# Substitutions in a nanobody against a ParE-like toxin

The target was the ParE-like toxin of a type II ParDE toxin-antitoxin system from Rhizobiaceae.

Target sequence: MPKKAARVLAFDTAVADEELEAAISYLDEKLANASSRDEPVPFLAYRNRMIFQTTLNIRRGKASTPSRR

Starting nanobody, numbered sequentially rather than by an antibody scheme: QVQLQESGGGLVQAGGSLRLSCTTSGFTSDFAYISWFRQAPGEEREFVGAIRWSDDNTDYADSVEGRFTISRDNAKNTFYLQMNSLKTEDTAVYYCARTLRLGDGPNAIGVVVVWGQGTQVTVSS

Computed backbone of the complex, before any changes:
């Protein structure tokens, strides 16, 4: 599921890499704040962070070569 | 980097109408959309509304619903905030904002990645 969404977003030319990086930094801060306050993991922040990072990995040629067959 | 520029602010009488414009150098998509915020003197920025992904598209703060309408002109990369039945408490600097979507639920607030410079709206009685 995160891999499928990341593939769609990787070909979305409206969203620049620097915008994904800014969103990841914001989400990392949200996740760190929840952890420091002993609060539940904000699942949507975690899930979206994975999608954005996987998107960047695909665009940069890092995650595009998982085992194919 | 995407740039946003608001225009159309000014002085208007209570009960009047005003239309703000926001031009963007970037495209929107299911993942990147335009929100409007406002900030009155001495207050924090407050969400006004958004025009989001393609299906149902708009969402508004309770304080403006029924009076404000967000629309877009895809041919010109321009987004509008139509403000009707203006009240003195609508006086604020209005910002458009480029926002990345965080989820699929109603009222999901995204991450603002670009702010416009703001345009002043003053509503006199």
């Amino acid at each position: 599921m995160p891999k499928k969404a990341a593939r769609v977003l990787a070909f979305d030319t409206a969203v620049a890499d620097e915008e994904l990086e800014a969103a990841i930094s914001y989400l990392d801060e949200k996740l760190a704040n929840a952890s420091s306050r002993d609060e539940p993991v904000p699942f949507l922040a975690y899930r979206n962070r994975m999608i954005f990072q996987t998107t960047l990995n695909i665009r940069r040629g890092k995650a595009s070569t998982p085992s194919r067959r | 980097q995407v740039q946003l520029q608001e225009s159309g602010g000014g002085l208007v009488q209570a009960g009047g109408s005003l239309r703000l414009s926001c031009t963007t150098s970037g495209f929107t998509s299911d993942f990147a959309y335009i929100s409007w915020f406002r900030q009155a003197p001495g207050e924090e920025r407050e969400f006004v509304g958004a025009i989001r992904w393609s299906d149902d598209n708009t969402d508004y703060a309770d304080s403006v619903e029924g009076r404000f309408t967000i629309s877009r002109d895809n041919a010109k990369n321009t987004f509008y905030l139509q403000m009707n039945s203006l009240k003195t408490e609508d006086t604020a600097v209005y910002y458009c904002a480029r926002t990345l979507r965080l989820g699929d639920g109603p009222n999901a607030i995204g991450v603002v990645v670009v702010w416009g410079q703001g345009t002043q709206v003053t509503v006199s009685s």

All structures and changes in binding described here were computed, not measured.

Trial 1. D30P placed proline in the nanobody's CDR1 loop, where Asp30 had no consistent contact with the target. The variant was predicted to bind less avidly than the starting sequence, which remained the working design. It could not be placed reliably on the toxin, so there were no contacts to explain the decline.

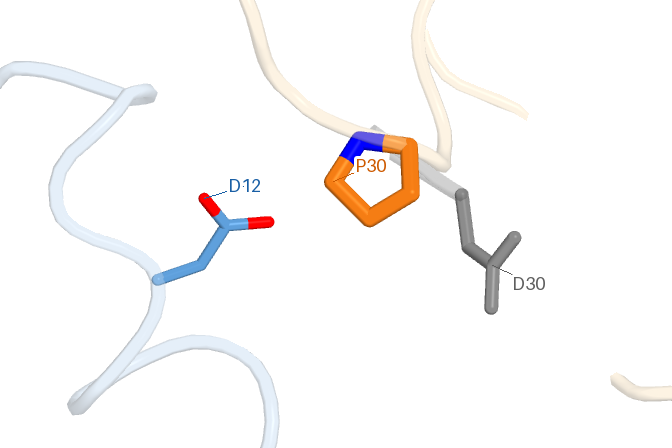
D30P near target Asp12, with the old side chain in gray, the new one in orange and the target residue in blue. Only one of the repeated predictions is pictured each time, with dashes for its possible hydrogen bonds; only those that persist from model to model count as bonds in the text.

Trial 2. G110T gave a branched side chain to Gly110, a CDR3 residue that had no lasting contact with the toxin. For predicted binding, the substitution was very harmful, and it was dropped. No dependable arrangement of the complex emerged. Glycine permits backbone angles that threonine adopts poorly, so the loop's shape may have suffered.

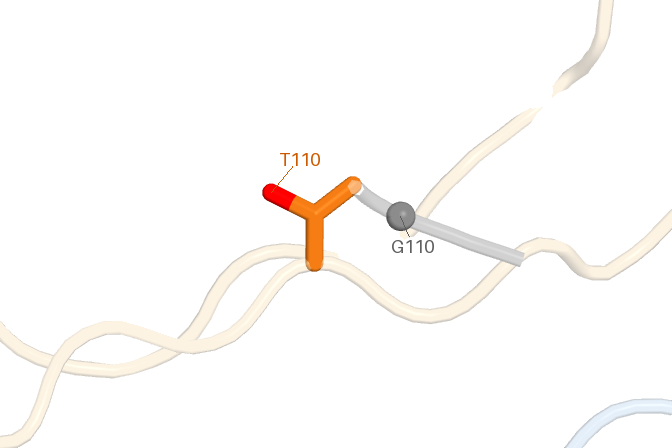
G110T in CDR3, with no target residue close enough to be drawn.

Trial 3. T28P replaced Thr28 in CDR1, which only grazed target Ala14. The prediction marked this variant as a better binder, and it became the working design. Pro28 still only grazed Ala14, but new contacts appeared in CDR3: nanobody Leu100 met target Phe52, Leu102 met target Ile51, and Ile109 met target Leu44. Proline restricts the backbone, so it may have held CDR1 in a shape that let CDR3 settle against these hydrophobic residues.

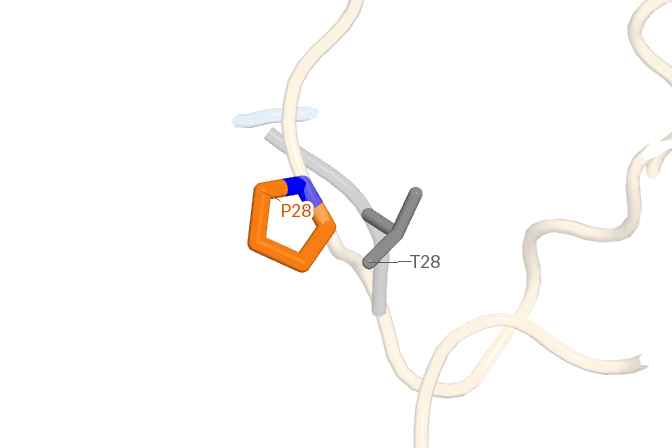
T28P in CDR1, with no target residue near enough to show.

Trial 4. G110K put a long, positively charged side chain at Gly110, which now lightly brushed target Tyr26. The modelled interaction lost much of its strength against the working design, so glycine stayed. Lys110 found no steady partner on the toxin. That two such different replacements fared badly suggested a need for glycine's small size or backbone freedom.

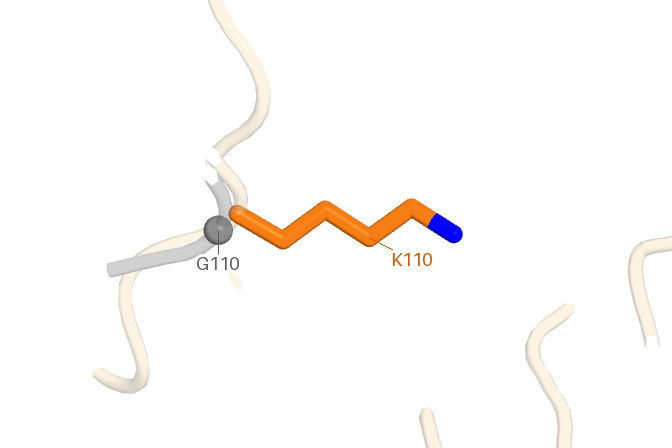
G110K, with no target residue within drawing distance.

Trial 5. R98P removed Arg98 of CDR3, which hydrogen-bonded to the backbone of target Ala14 and lay against target Glu19, forming a salt bridge with it. Predicted recognition of the target was far poorer than in the working design, and arginine was retained. The variant's position on the toxin was uncertain. Proline offers neither a positive charge nor a hydrogen-bond donor, so the substitution probably removed a polar anchor and may also have distorted the base of the loop.

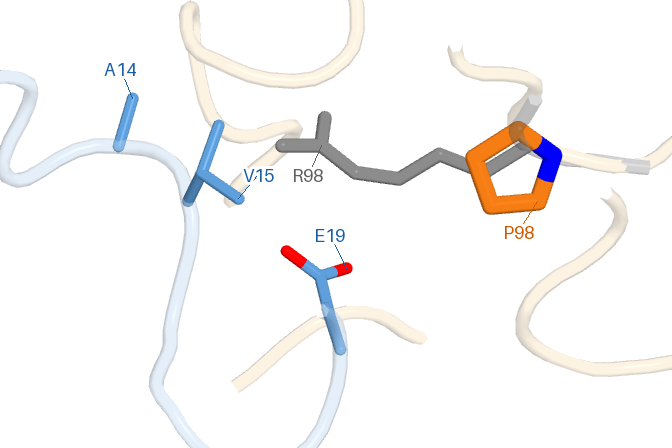
R98P laid onto the earlier design's pose, with target Ala14, Val15 and Glu19.

Trial 6. L100W enlarged Leu100 of CDR3, which rested against target Val15 and Phe52. The variant was expected to bind far less avidly than the working design and was set aside. It yielded no trustworthy model of the complex. Tryptophan is also hydrophobic, but its rigid double ring was probably too large for the space leucine occupied.

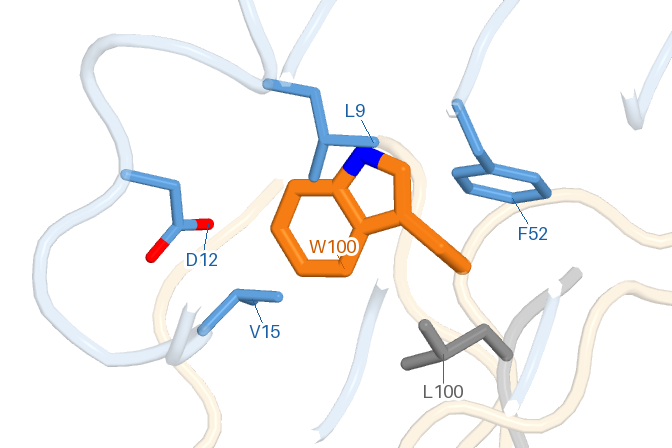
L100W among target Leu9, Asp12, Val15 and Phe52.

Trial 7. D30P was tried on the working design carrying T28P, in which Asp30 made glancing contact with target Asp12. For predicted binding, the substitution was beneficial, and T28P+D30P became the working design. Pro30 touched Asp12 just as lightly, so direct contacts did not explain the gain. The same substitution had been unfavorable in trial 1, and the only difference was Pro28. The two prolines may together have favored a useful CDR1 shape, a reminder that a substitution's effect can depend on its neighbors.

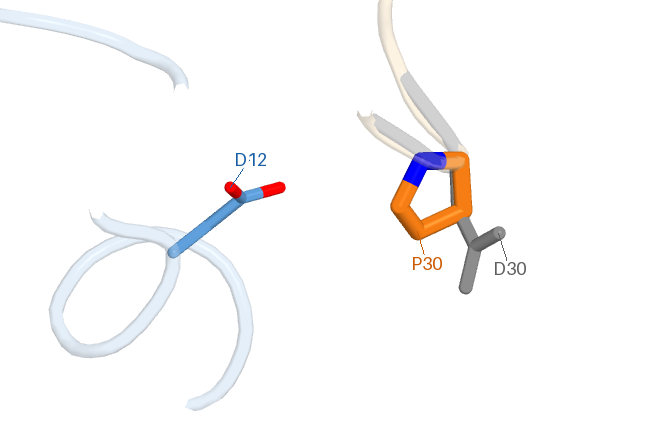
D30P beside target Asp12.

Trial 8. G110T was applied to the design with both prolines, where Gly110 skimmed target Tyr26. The computed verdict was a much worse binder, and the working design stood. As in trial 2, the variant had no well-defined placement. The changes in CDR1 had apparently not relieved the preference for glycine here.

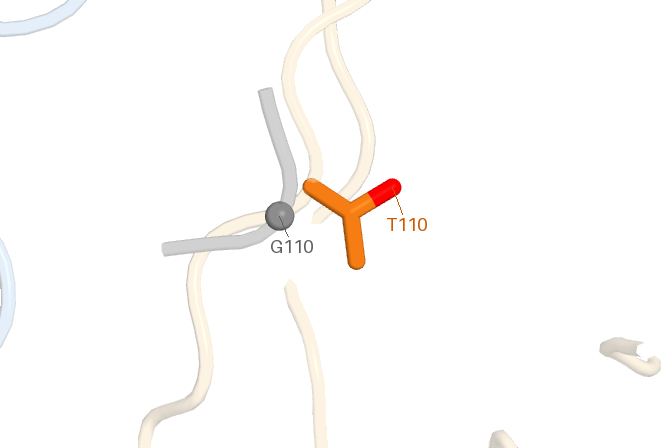
G110T, with no target residue close enough to appear.

Trial 9. D56G removed the acidic side chain of Asp56 in CDR2, which had no regular contact with the toxin. The modelled interaction kept roughly the strength of the working design, and the substitution was not carried forward. Gly56 did not engage the target either, which was consistent with a position outside the interface.

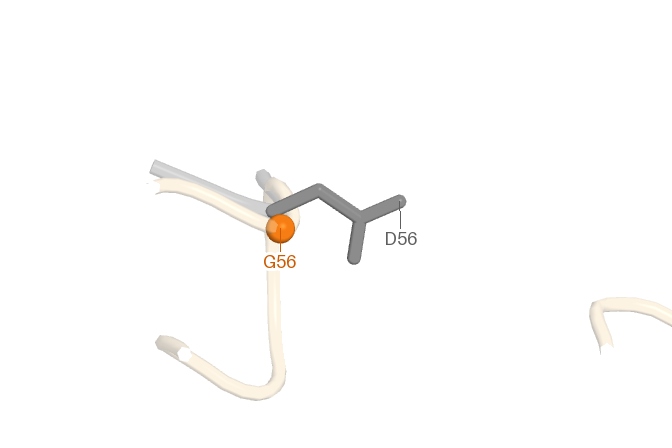
D56G in CDR2, with no target residue near enough to be drawn.

Trial 10. I109P replaced Ile109 of CDR3, which sat against target Leu44 and Ala45. Recognition of the target was predicted to be far poorer than in the working design, so isoleucine remained. How the variant would sit on the toxin was unresolved. Proline probably covered this nonpolar patch of helix less well, and it may have constrained the backbone next to nanobody Gly110.

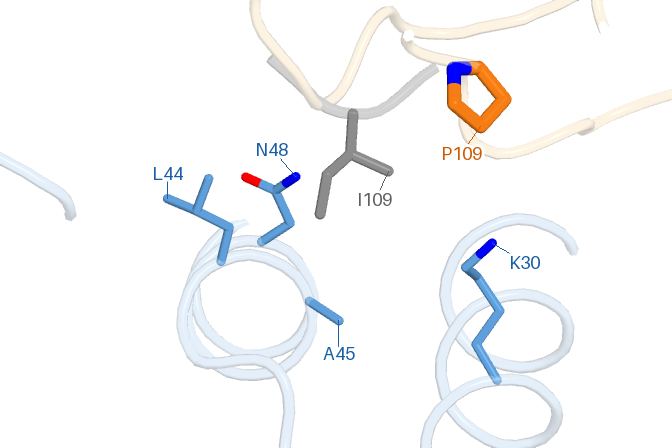
I109P laid onto the earlier design's pose, with target Lys30, Leu44, Ala45 and Asn48.

Trial 11. L102Y introduced an aromatic ring at Leu102 of CDR3, which nestled against target Asn48, Ile51 and Phe52. The variant was predicted to bind far less avidly than the working design and was not kept. Tyr102 retained Ile51 and reached target Ala5, but gave up Asn48 and Phe52. Elsewhere, nanobody Leu100 gained contact with target Glu19, while Ile109 lost target Ala45 and Val112 lost target Tyr26. The larger side chain seemed not to fit leucine's site, disturbing the packing farther along the loop.

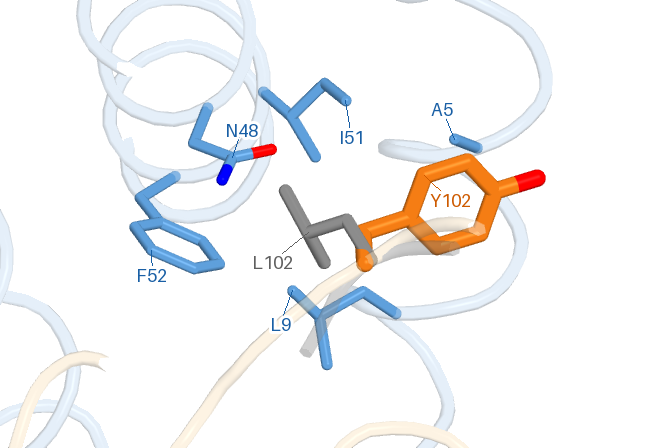
L102Y with target Ala5, Leu9, Asn48, Ile51 and Phe52.

Trial 12. V114N put a polar amide in place of Val114, at the end of CDR3 and in marginal contact with target Glu19. For modelled binding, the substitution was severely harmful, and valine stayed. No reliable complex was obtained, and so faint an original contact did not explain the loss. Valine favors an extended backbone and may have supported the loop from within the nanobody.

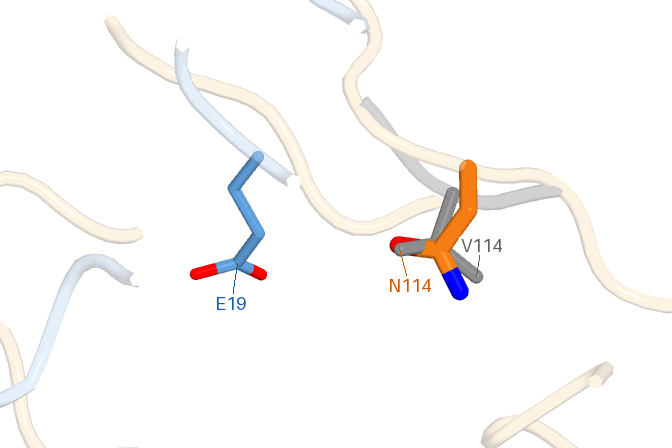
V114N laid onto the earlier design's pose, near target Glu19.

Trial 13. L102T put a smaller, polar residue at Leu102, whose partners were target Asn48, Ile51 and Phe52. The prediction pointed to a much worse binder, leaving the working design unchanged. Thr102 formed a hydrogen bond to Asn48 and still touched Ile51 and Phe52, but nanobody Ile109 lost target Ala45. An interfacial hydrogen bond largely replaces bonds to water, so it probably could not repay the loss of leucine's buried hydrophobic surface. Together with L102Y, this suggested that both size and nonpolar character mattered here.

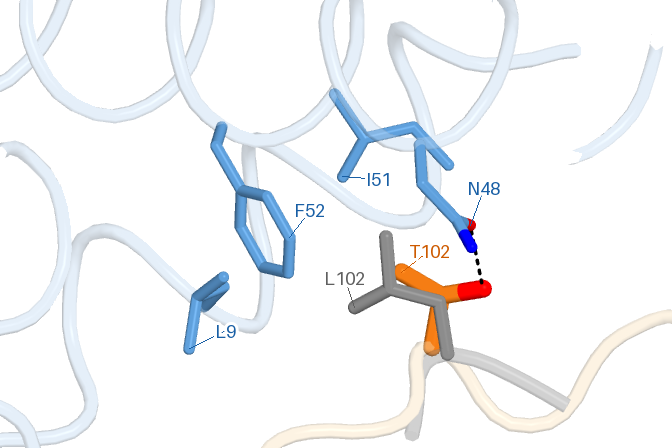
L102T with target Leu9, Asn48, Ile51 and Phe52.

Trial 14. V111Y enlarged Val111 of CDR3, which lay among the target's helical residues Ala23, Tyr26, Leu27 and Phe52. The computed interaction lost a great deal of strength against the working design, and the substitution was discarded. Tyr111 kept only Phe52, and the nanobody shifted on the toxin. Its Arg98 lost the hydrogen bond to the backbone of target Ala14, and its Ile109 lost target Ala45. The ring was probably too big for valine's hollow and pushed other contacts out of alignment.

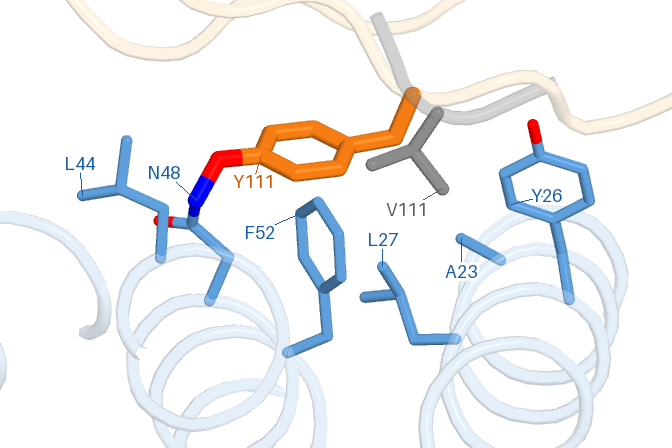
V111Y with target Ala23, Tyr26, Leu27, Leu44, Asn48 and Phe52.

Trial 15. S29Y replaced Ser29 of CDR1, which hydrogen-bonded to target Asp12. Predicted recognition was far poorer than in the working design, so serine was kept. The modelling gave no clear binding arrangement. Tyrosine also has a hydroxyl, but carries it at the far end of a bulky ring, and a loop restrained by flanking prolines probably could not adjust to that reach.

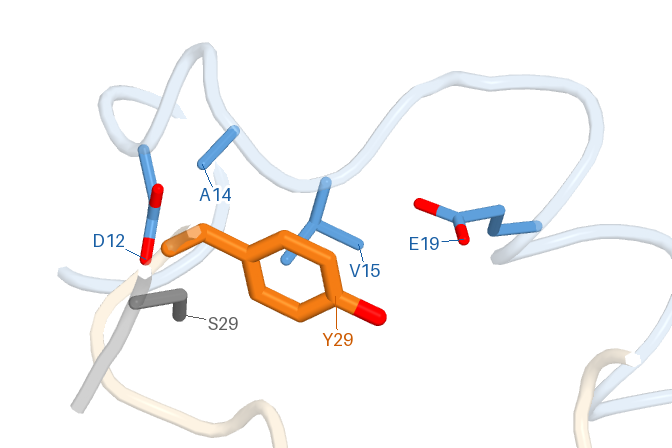
S29Y laid onto the earlier design's pose, with target Asp12, Ala14, Val15 and Glu19.

Trial 16. F31M exchanged the ring of Phe31 in CDR1, which leaned on target Val8 and Leu9, for a flexible nonpolar chain. The variant was expected to bind far less avidly than the working design and was not adopted. Its contacts could not be assigned with confidence. Hydrophobicity alone seemed insufficient, perhaps because this stretch of helix was better covered by a broad, rigid ring.

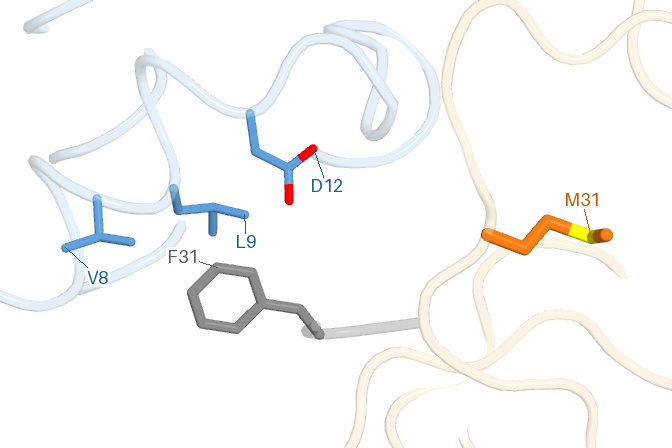
F31M with target Val8, Leu9 and Asp12.

Trial 17. P28L put leucine in place of Pro28, which made only slight contact with target Ala14. For predicted binding, the substitution was very harmful, and proline remained. The variant had no convincing position on the toxin. Proline had now outperformed both threonine and leucine while hardly touching the target, which supported a role in shaping CDR1.

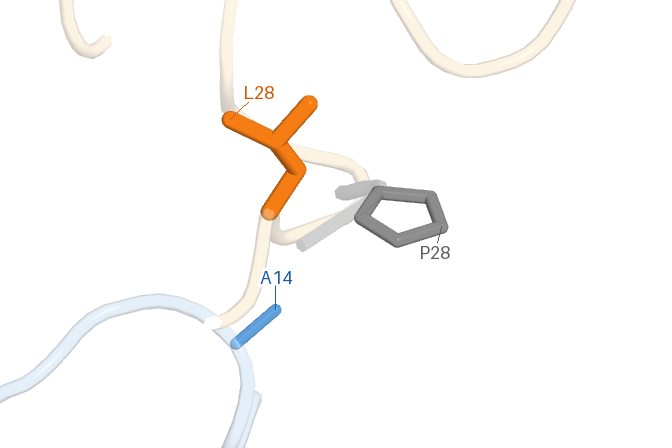
P28L laid onto the earlier design's pose, near target Ala14.

The best design overall was T28P+D30P, which was predicted to bind far better than the starting nanobody and had a confidently modelled interface.

Final sequence: QVQLQESGGGLVQAGGSLRLSCTTSGFPSPFAYISWFRQAPGEEREFVGAIRWSDDNTDYADSVEGRFTISRDNAKNTFYLQMNSLKTEDTAVYYCARTLRLGDGPNAIGVVVVWGQGTQVTVSS

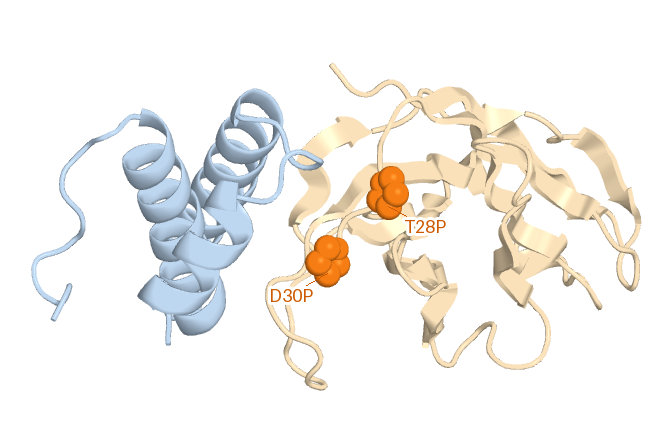
The whole final complex, with the target in pale blue, the nanobody in pale orange and the changed side chains, Pro28 and Pro30, as orange spheres.

Against this target, the predictions favored a CDR3 that presented closely fitted aliphatic side chains. Nanobody Leu100 met target Val15 and Phe52, Leu102 met target Asn48, Ile51 and Phe52, Ile109 met target Leu44 and Ala45, and Val111 sat among target Ala23, Tyr26, Leu27 and Phe52. They also favored an aromatic Phe31 against target Val8 and Leu9, a small hydrogen-bonding Ser29 at target Asp12, and a positive Arg98 linking target Glu19 and the Ala14 backbone. Other contacts in the final model went untested: nanobody Val112 with target Tyr26, Val113 with target Glu19, Ala22 and Ala23, and a salt bridge from framework Glu44 to target Arg37.

Nanobody residues that scarcely touched the toxin mattered too, probably through loop shape. The predictions favored Pro28, Pro30 once Pro28 was present, Gly110 and Val114. They disfavored large aromatics at positions 29, 100, 102 and 111, a small polar residue at 102, methionine at 31, and proline in place of the contact residues at 98 and 109.